User: Which surface of this bacterial alpha/beta hydrolase does the nanobody cover?

Target: MAFANVNGQKIFYKDSGGRGPAVVLAHGFLMDSSMFDAQVAALSDKFRVVTWDERGFGQTEYDGKPFTYWDSANDCLALMTHLGIDSAVVGGMSQGGFLSLRAALTAPERVRALVLIDTAADNDGPEILAGYRQMVDTWVTHGPVDDLVNIIANIIIADERENPKWIAKWKARPKEAMVHPSGCLLERDDISARLGEIACPAIIIHGTNDTAISAERAEALRKGLRNAGDIVWVQGAAHAANLTHPHAVNPPLRAFLERVA

Starting nanobody: DVQLVESGGGLVQPGGSLRLSCAASGFTSSINIMGWFRQAPGKEREFIGAIFWSTGLPFYAVSEKGRFTISRDNSKNTLYLQMNSLRPEDTAVYYCAAITPGSKFPFLYNYWGQGTLVTVSS

The two are predicted to dock like this:
Amino acid sequence: MAFANVNGQKIFYKDSGGRGPAVVLAHGFLMDSSMFDAQVAALSDKFRVVTWDERGFGQTEYDGKPFTYWDSANDCLALMTHLGIDSAVVGGMSQGGFLSLRAALTAPERVRALVLIDTAADNDGPEILAGYRQMVDTWVTHGPVDDLVNIIANIIIADERENPKWIAKWKARPKEAMVHPSGCLLERDDISARLGEIACPAIIIHGTNDTAISAERAEALRKGLRNAGDIVWVQGAAHAANLTHPHAVNPPLRAFLERVA
Amino acid sequence: DVQLVESGGGLVQPGGSLRLSCAASGFTSSINIMGWFRQAPGKEREFIGAIFWSTGLPFYAVSEKGRFTISRDNSKNTLYLQMNSLRPEDTAVYYCAAITPGSKFPFLYNYWGQGTLVTVSS
């Protein structure tokens, strides 16, 4: 457990160490690096697994200013440099996938392969974005009240054991802390047209019950990438498949990593 | 069949008040959120506010400045919009909408009423 001062931010990260190939994983919106604990446990015998907290989340102390997923991609790359990692398998869940795709566009020589969990390359249509804006406005005005956080937890996680743990984390933070991370989410650019620039192998892992990112958007991601295999569908999982269904995620993920790393 | 039926629209003088109702019927699942939208002539539909159905906690568009109050009567399955200090700029068709667990996105309204016209004019 450590902090890296990179790009003017104090980034919290965890590093399993060892001499194996590096795998760097970024969490989803409202999550933190702990969402990957089951992946760390399953992979750290052969791989150096790095997980980190993105701006506005977990234990990262960011400058409090607006940012984009391009800035987050540069944070990931700067963290890799801080750790002496020249190239890695880079990936994440949802917004972690948004920034991982951008890292591959920014510095393709640094990204050996992509792990893309419950994520997409496009942005949401106007109606869905309006819904996200209602969610953010409610959170900023009323805070993470039970009505709101139960809806959000059932979007992201949908697990009776996990939901309360994450809701407690959300309630422990100032409600205003959501402002710039949500701006990053809602205002992200659509990079679908640039997917063809990414030559590295990719694994796509997606929950069959994910309502935040539809199956059609996961298929569009697969079709746009030059070197993605068939989607690994996680039966019954919502938006956080690696958290709620590690036994379904870990074996195909490990097999992919052993092949590409 | 799921239906949302707005009522209570009409002509009102500036400074007046009006209460809109939206009766919900035919729902086989719970309702998560019900809300009010409006669309003035030549303008995009705009969010006014909504209510978490189970608790009755209302929330409003950031632009709303406290002239409108949203409430519901759970026993009648009815949503209300109390509009006070009405201005000519409030002239619009007012729509009721609902979100159920069957919505593909939790803040995407999957049921809409036909609307009720409010005209604010002397």

Expert: A mostly helical patch, where the target's hydrophobic Ile128, Met135, Leu148, Ile151 and Ile155 lie alongside acidic Glu127 and Asp147. The binder meets it mainly through CDR2 and CDR3. Every structure and outcome here is a prediction, with no measurement behind it. Numbering is sequential along each chain.

User: Taking the start as the incumbent, the best design so far, what do Phe52Pro and Thr55Ile do together?

Expert: The mutant ranks far lower. In the incumbent's CDR2, Phe52 rests against target Thr138, Asp147, Leu148 and Ile151, while Thr55 hydrogen-bonds to Asp147. The mutant cannot be placed reliably; losing the ring, the hydroxyl or both could be responsible.

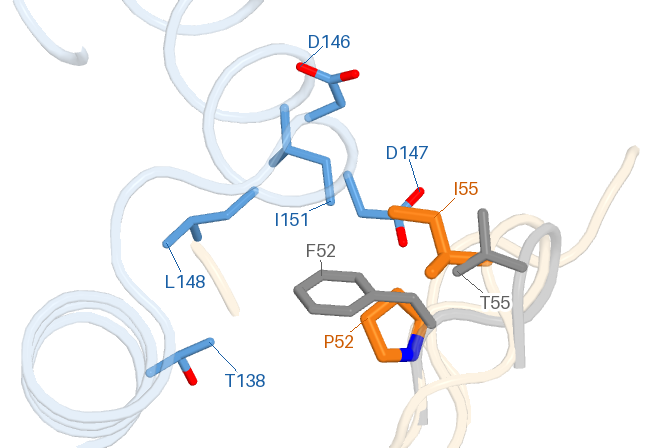
Phe52Pro and Thr55Ile overlaid on the earlier pose near Thr138, Asp147 and Ile151, with old side chains gray, new ones orange and target residues blue. Dashes in these pictures mark polar contacts in a single prediction; the text goes by what most predictions agree on, which may be fewer bonds.

User: And Pro106Ala?

Expert: Predicted binding is essentially unchanged. This CDR3 position keeps target Ile155 but loses Ile151. New hydrogen bonds, from binder Ser54 to target Asp147 and from the binder's Lys104 backbone to target Thr211, may compensate.

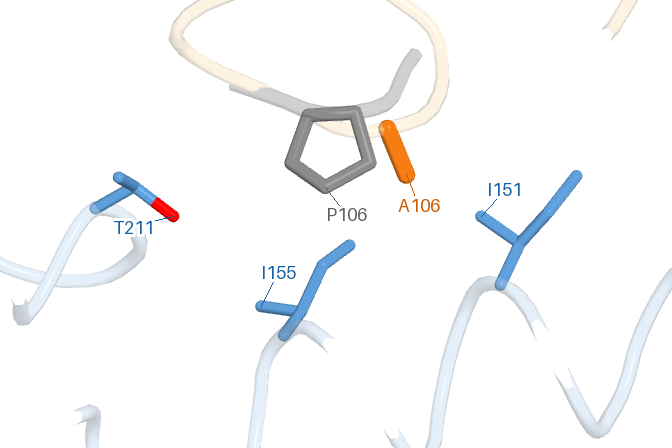
Pro106Ala beside target Ile151, Ile155 and Thr211.

User: What about Thr28Val?

Expert: It ranks about level. Neither side chain at this CDR1 position touches the target consistently, which probably explains the indifference.

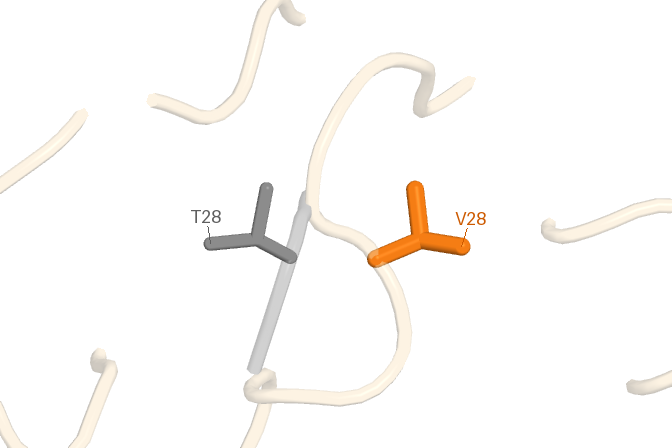
Thr28Val, with the old binder overlaid on the new pose and no target residue nearby.

User: How does Phe59Leu fare?

Expert: It is expected to make little difference. Leucine preserves this CDR2 position's contact with target Thr138, so an aromatic ring seems dispensable. The start remains the incumbent.

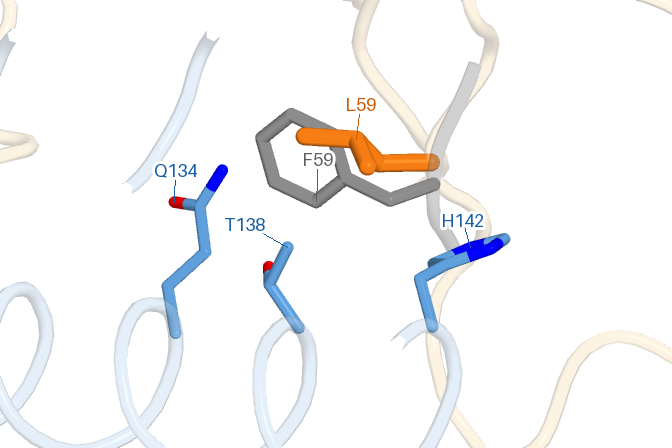
Phe59Leu near target Gln134, Thr138 and His142.

User: Suppose Thr55Ser comes with Pro106Ala?

Expert: That mutant is superior by the score and becomes the incumbent. Binder Ser55 retains the hydrogen bond to target Asp147, while Ala106 again keeps Ile155 and loses Ile151. Pro106Ala alone is neutral, which points toward serine or the combination, though the contacts do not explain the gain.

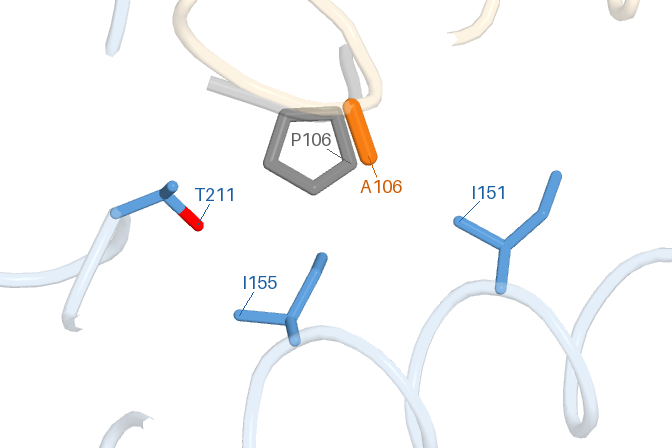
Pro106Ala from the paired substitution, with target Ile151, Ile155 and Thr211.

User: What happens with Leu57Thr and Pro58Ser?

Expert: Predicted binding is much weaker. In CDR2, Leu57 lies against target Val145, whereas threonine only grazes Asp147. Position 58 skims target His142 either way. The lost hydrophobic contact is a plausible cause, but the two substitutions are not separated.

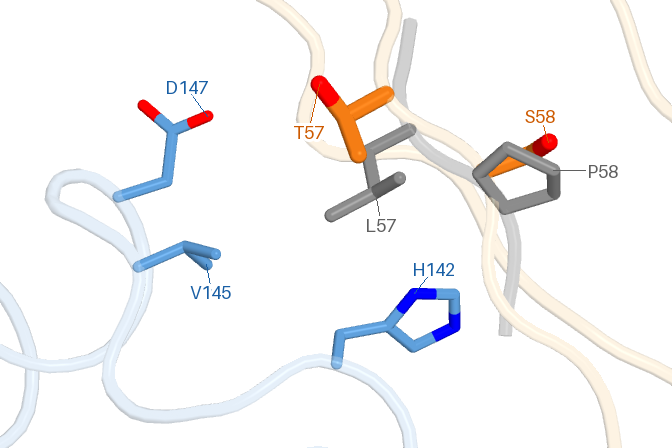
Leu57Thr and Pro58Ser near target His142, Val145 and Asp147.

User: And Ser55His with Leu108Ser?

Expert: The pair is expected to hurt badly. The incumbent's Ser55 bonds to target Asp147, and its CDR3 Leu108 leans on target Glu127. No dependable arrangement emerges for the mutant, so crowding by histidine and lost leucine packing remain guesses.

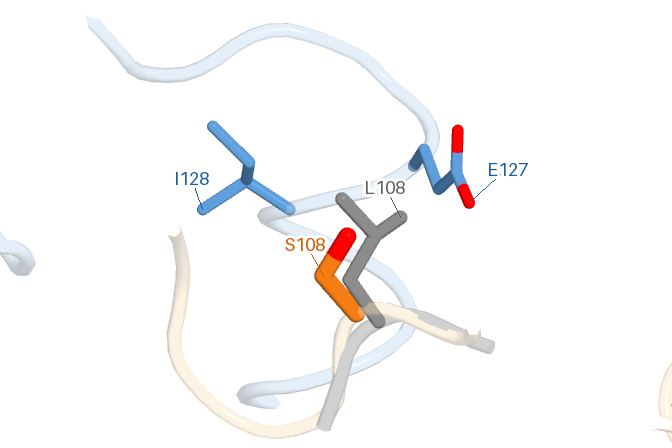
Leu108Ser beside target Glu127 and Ile128.

User: What does the reversal Ala106Pro do?

Expert: The ranking hardly moves, and Ala106 stays. Both residues touch target Ile155. Since proline and alanine again look interchangeable, Thr55Ser probably accounts for the earlier gain.

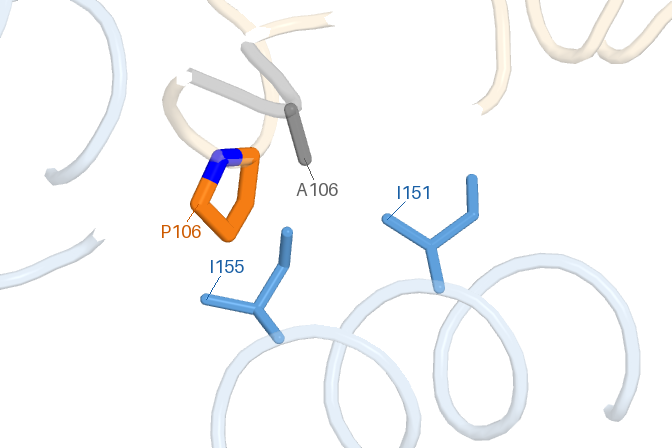
Ala106Pro beside target Ile151 and Ile155.

User: How about Phe59Lys?

Expert: It is far inferior by the score. Binder Phe59 covers target Gln134 and Thr138, and the lysine mutant has no trustworthy placement. Given that leucine is tolerated, this position seems to want a nonpolar side chain.

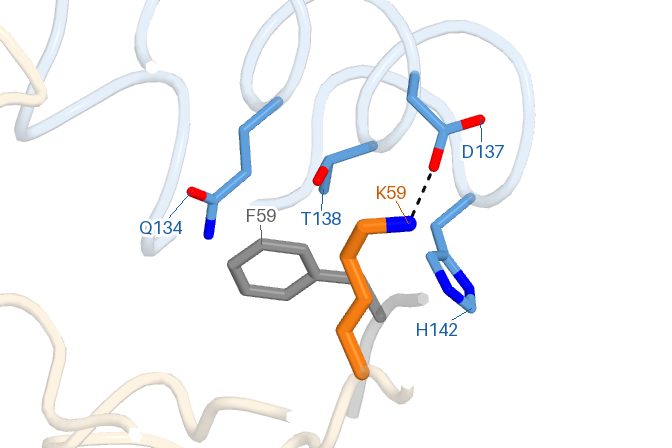
Phe59Lys near target Gln134, Asp137, Thr138 and His142.

User: And Leu57Arg?

Expert: This mutant ranks much lower. The binder sits differently, with Arg57 hydrogen-bonding to the backbone of target Asn154 in place of leucine's contact with Val145. A long, charged side chain probably suits that hydrophobic spot poorly.

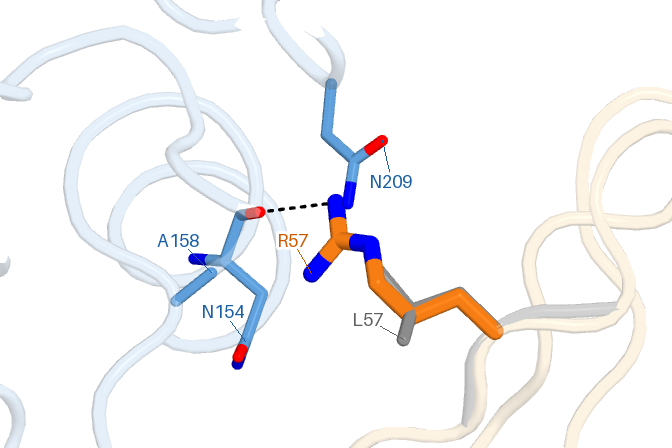
Leu57Arg near target Asn154, Ala158 and Asn209, with the old binder overlaid on the new pose.

User: What comes of Phe105Tyr?

Expert: Predicted binding is stronger, making this the incumbent. The CDR3 ring keeps target Ile128 and trades Gly131 and Tyr132 for Ser214, a polar neighbour that may suit its hydroxyl. Binder Ala106 and Phe107 now reach Tyr132, and Ala106 forms a backbone-to-backbone hydrogen bond with target Thr211. The loop seems to settle better, although Phe107 leaves target Leu148 and binder Tyr109 stops pressing against Gln134.

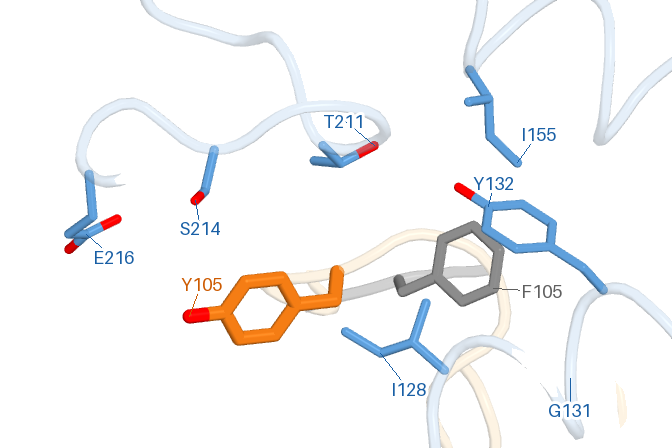
Phe105Tyr among target Ile128, Tyr132, Thr211 and Ser214.

User: What about Ser55Asp with Leu57Phe?

Expert: Together they rank far lower. Binder Asp55 replaces a hydrogen bond to target Asp147 with a nearby like charge. Binder Phe57 keeps target Val145 and adds His142, so repulsion is the likelier culprit, though neither substitution is isolated.

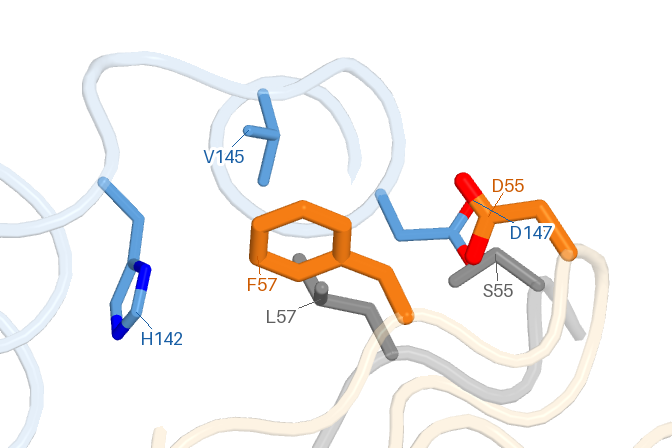
Ser55Asp and Leu57Phe near target His142, Val145 and Asp147.

User: And Phe52Tyr with Ser54Gly?

Expert: They are expected to hurt. Binder Tyr52 keeps the ring's contacts and hydrogen-bonds to target Thr138, while the Gly54 backbone bonds to Asp147, which serine only brushes. However, binder Tyr105, Phe107 and Leu108 lose target Ile128, Ile152 and Glu127, respectively. That CDR3 packing may be worth more than the added bonds.

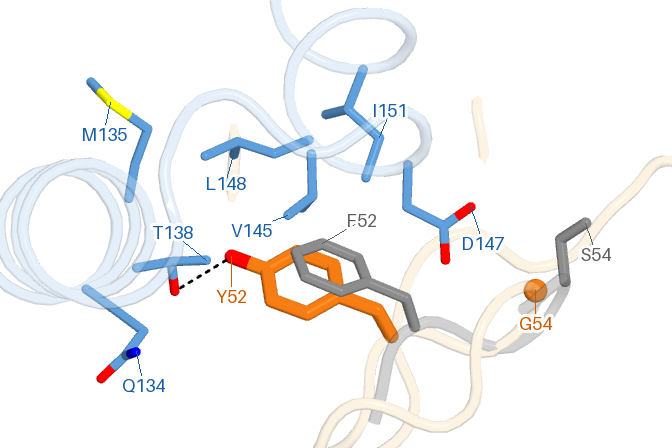
Phe52Tyr and Ser54Gly near target Thr138, Asp147, Leu148 and Ile151.

User: Where does Leu108His land?

Expert: Lower than the incumbent. Histidine scarcely reaches target Glu127, where leucine rests, and binder Tyr105 loses target Ile128. Leucine's nonpolar bulk may help seat this part of CDR3.

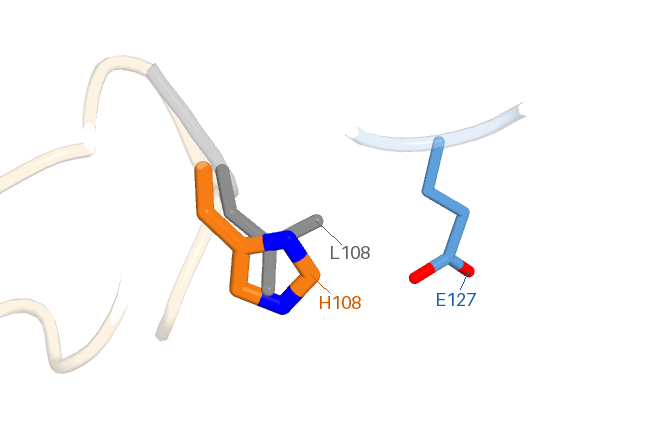
Leu108His beside target Glu127.

User: What do Ile33Pro and Ser54Ile do?

Expert: Predicted binding is weaker. In CDR1, proline keeps only a marginal hold on target Ile151, against which isoleucine sits. Binder Asn32 and the Ile54 backbone gain hydrogen bonds to target Asp147, apparently too little to compensate. Lost packing, proline's rigidity or bulk at position 54 could each contribute.

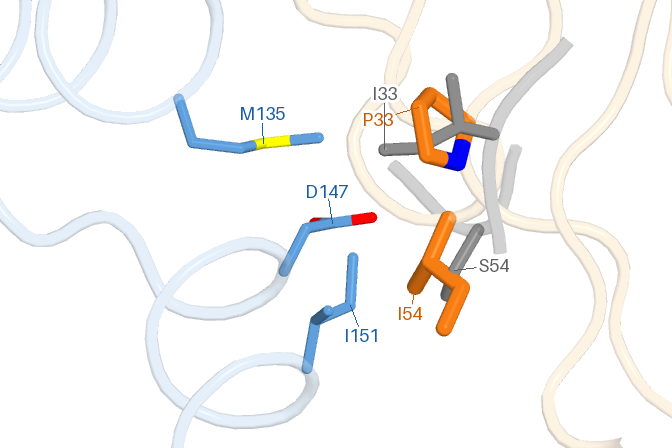
Ile33Pro and Ser54Ile near target Met135, Asp147 and Ile151.

User: How does Asn32Trp compare?

Expert: It ranks higher and takes over as incumbent. In CDR1, asparagine touches target Ile151, whereas tryptophan extends across Ile151, Asn154 and Ile155. Its broad ring probably buries more of this largely hydrophobic helix face.

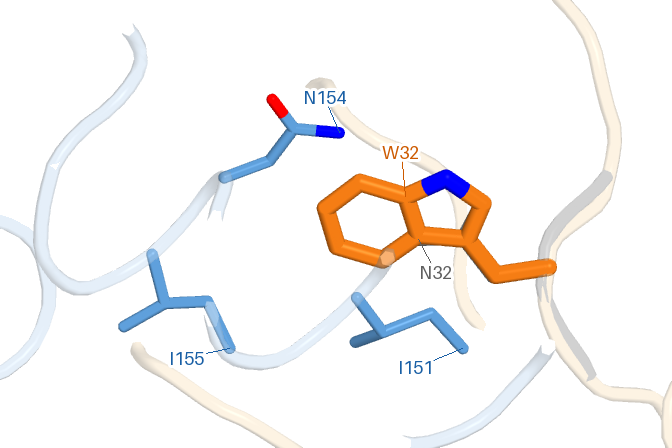
Asn32Trp beside target Ile151, Asn154 and Ile155.

User: And Ala106Gly?

Expert: Glycine is inferior by the score, so alanine stays. The backbone bond to target Thr211 survives, but packing against Tyr132, Ile155 and Ala212 disappears. A new hydrogen bond from binder Tyr109 to target Gln134 does not appear to offset that. Alanine and proline both offer nonpolar contact and restrain the backbone, which may be what glycine lacks.

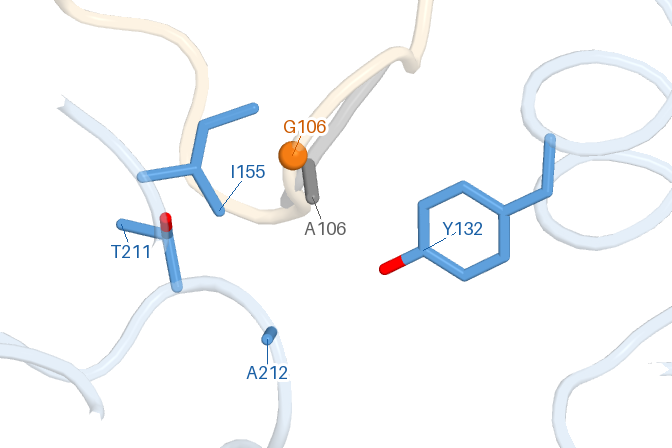
Ala106Gly among target Tyr132, Ile155, Thr211 and Ala212.

User: Which design is best overall?

Expert: The one carrying Asn32Trp, Thr55Ser, Phe105Tyr and Pro106Ala. It ranks far higher than the start, and its interface is predicted with confidence.

Final nanobody: DVQLVESGGGLVQPGGSLRLSCAASGFTSSIWIMGWFRQAPGKEREFIGAIFWSSGLPFYAVSEKGRFTISRDNSKNTLYLQMNSLRPEDTAVYYCAAITPGSKYAFLYNYWGQGTLVTVSS

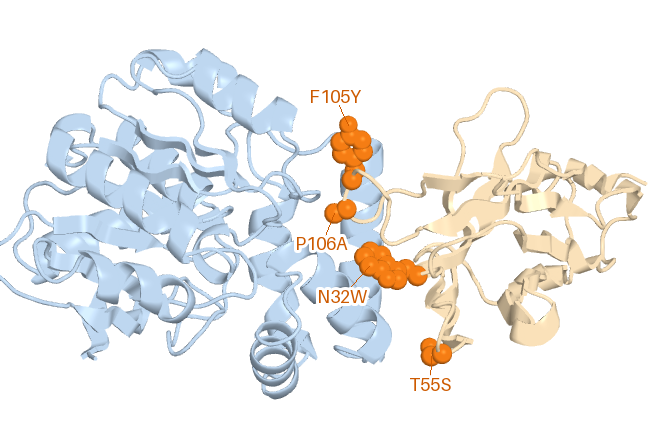
The whole final complex, with the target pale blue, the binder pale orange and side chains that differ from the start as orange spheres.

User: So what does this target want from a binder?

Expert: The predictions favor hydrophobic cover for its helices. Binder Trp32, Ile33, Phe52 and Phe107 gather around target Ile151, while Tyr105 and Leu108 meet target Ile128. They also favor leucine at binder position 57 against target Val145, a nonpolar residue at 59, and a compact side chain at 106.

Polar contacts complete the modelled interface. Target Asp147 takes a small hydroxyl, preferably serine, at binder position 55. Target Thr211 pairs with the binder's Ala106 backbone, and target Glu127 forms a salt bridge with framework Arg45.

The predictions argue against positive charge at binder positions 57 and 59, glycine at 106 and histidine at 108. Paired substitutions suggest, less firmly, avoiding proline at 33 or 52 and acidic or bulky residues at 55. Extra hydrogen bonds are not generally expected to help when they cost hydrophobic packing.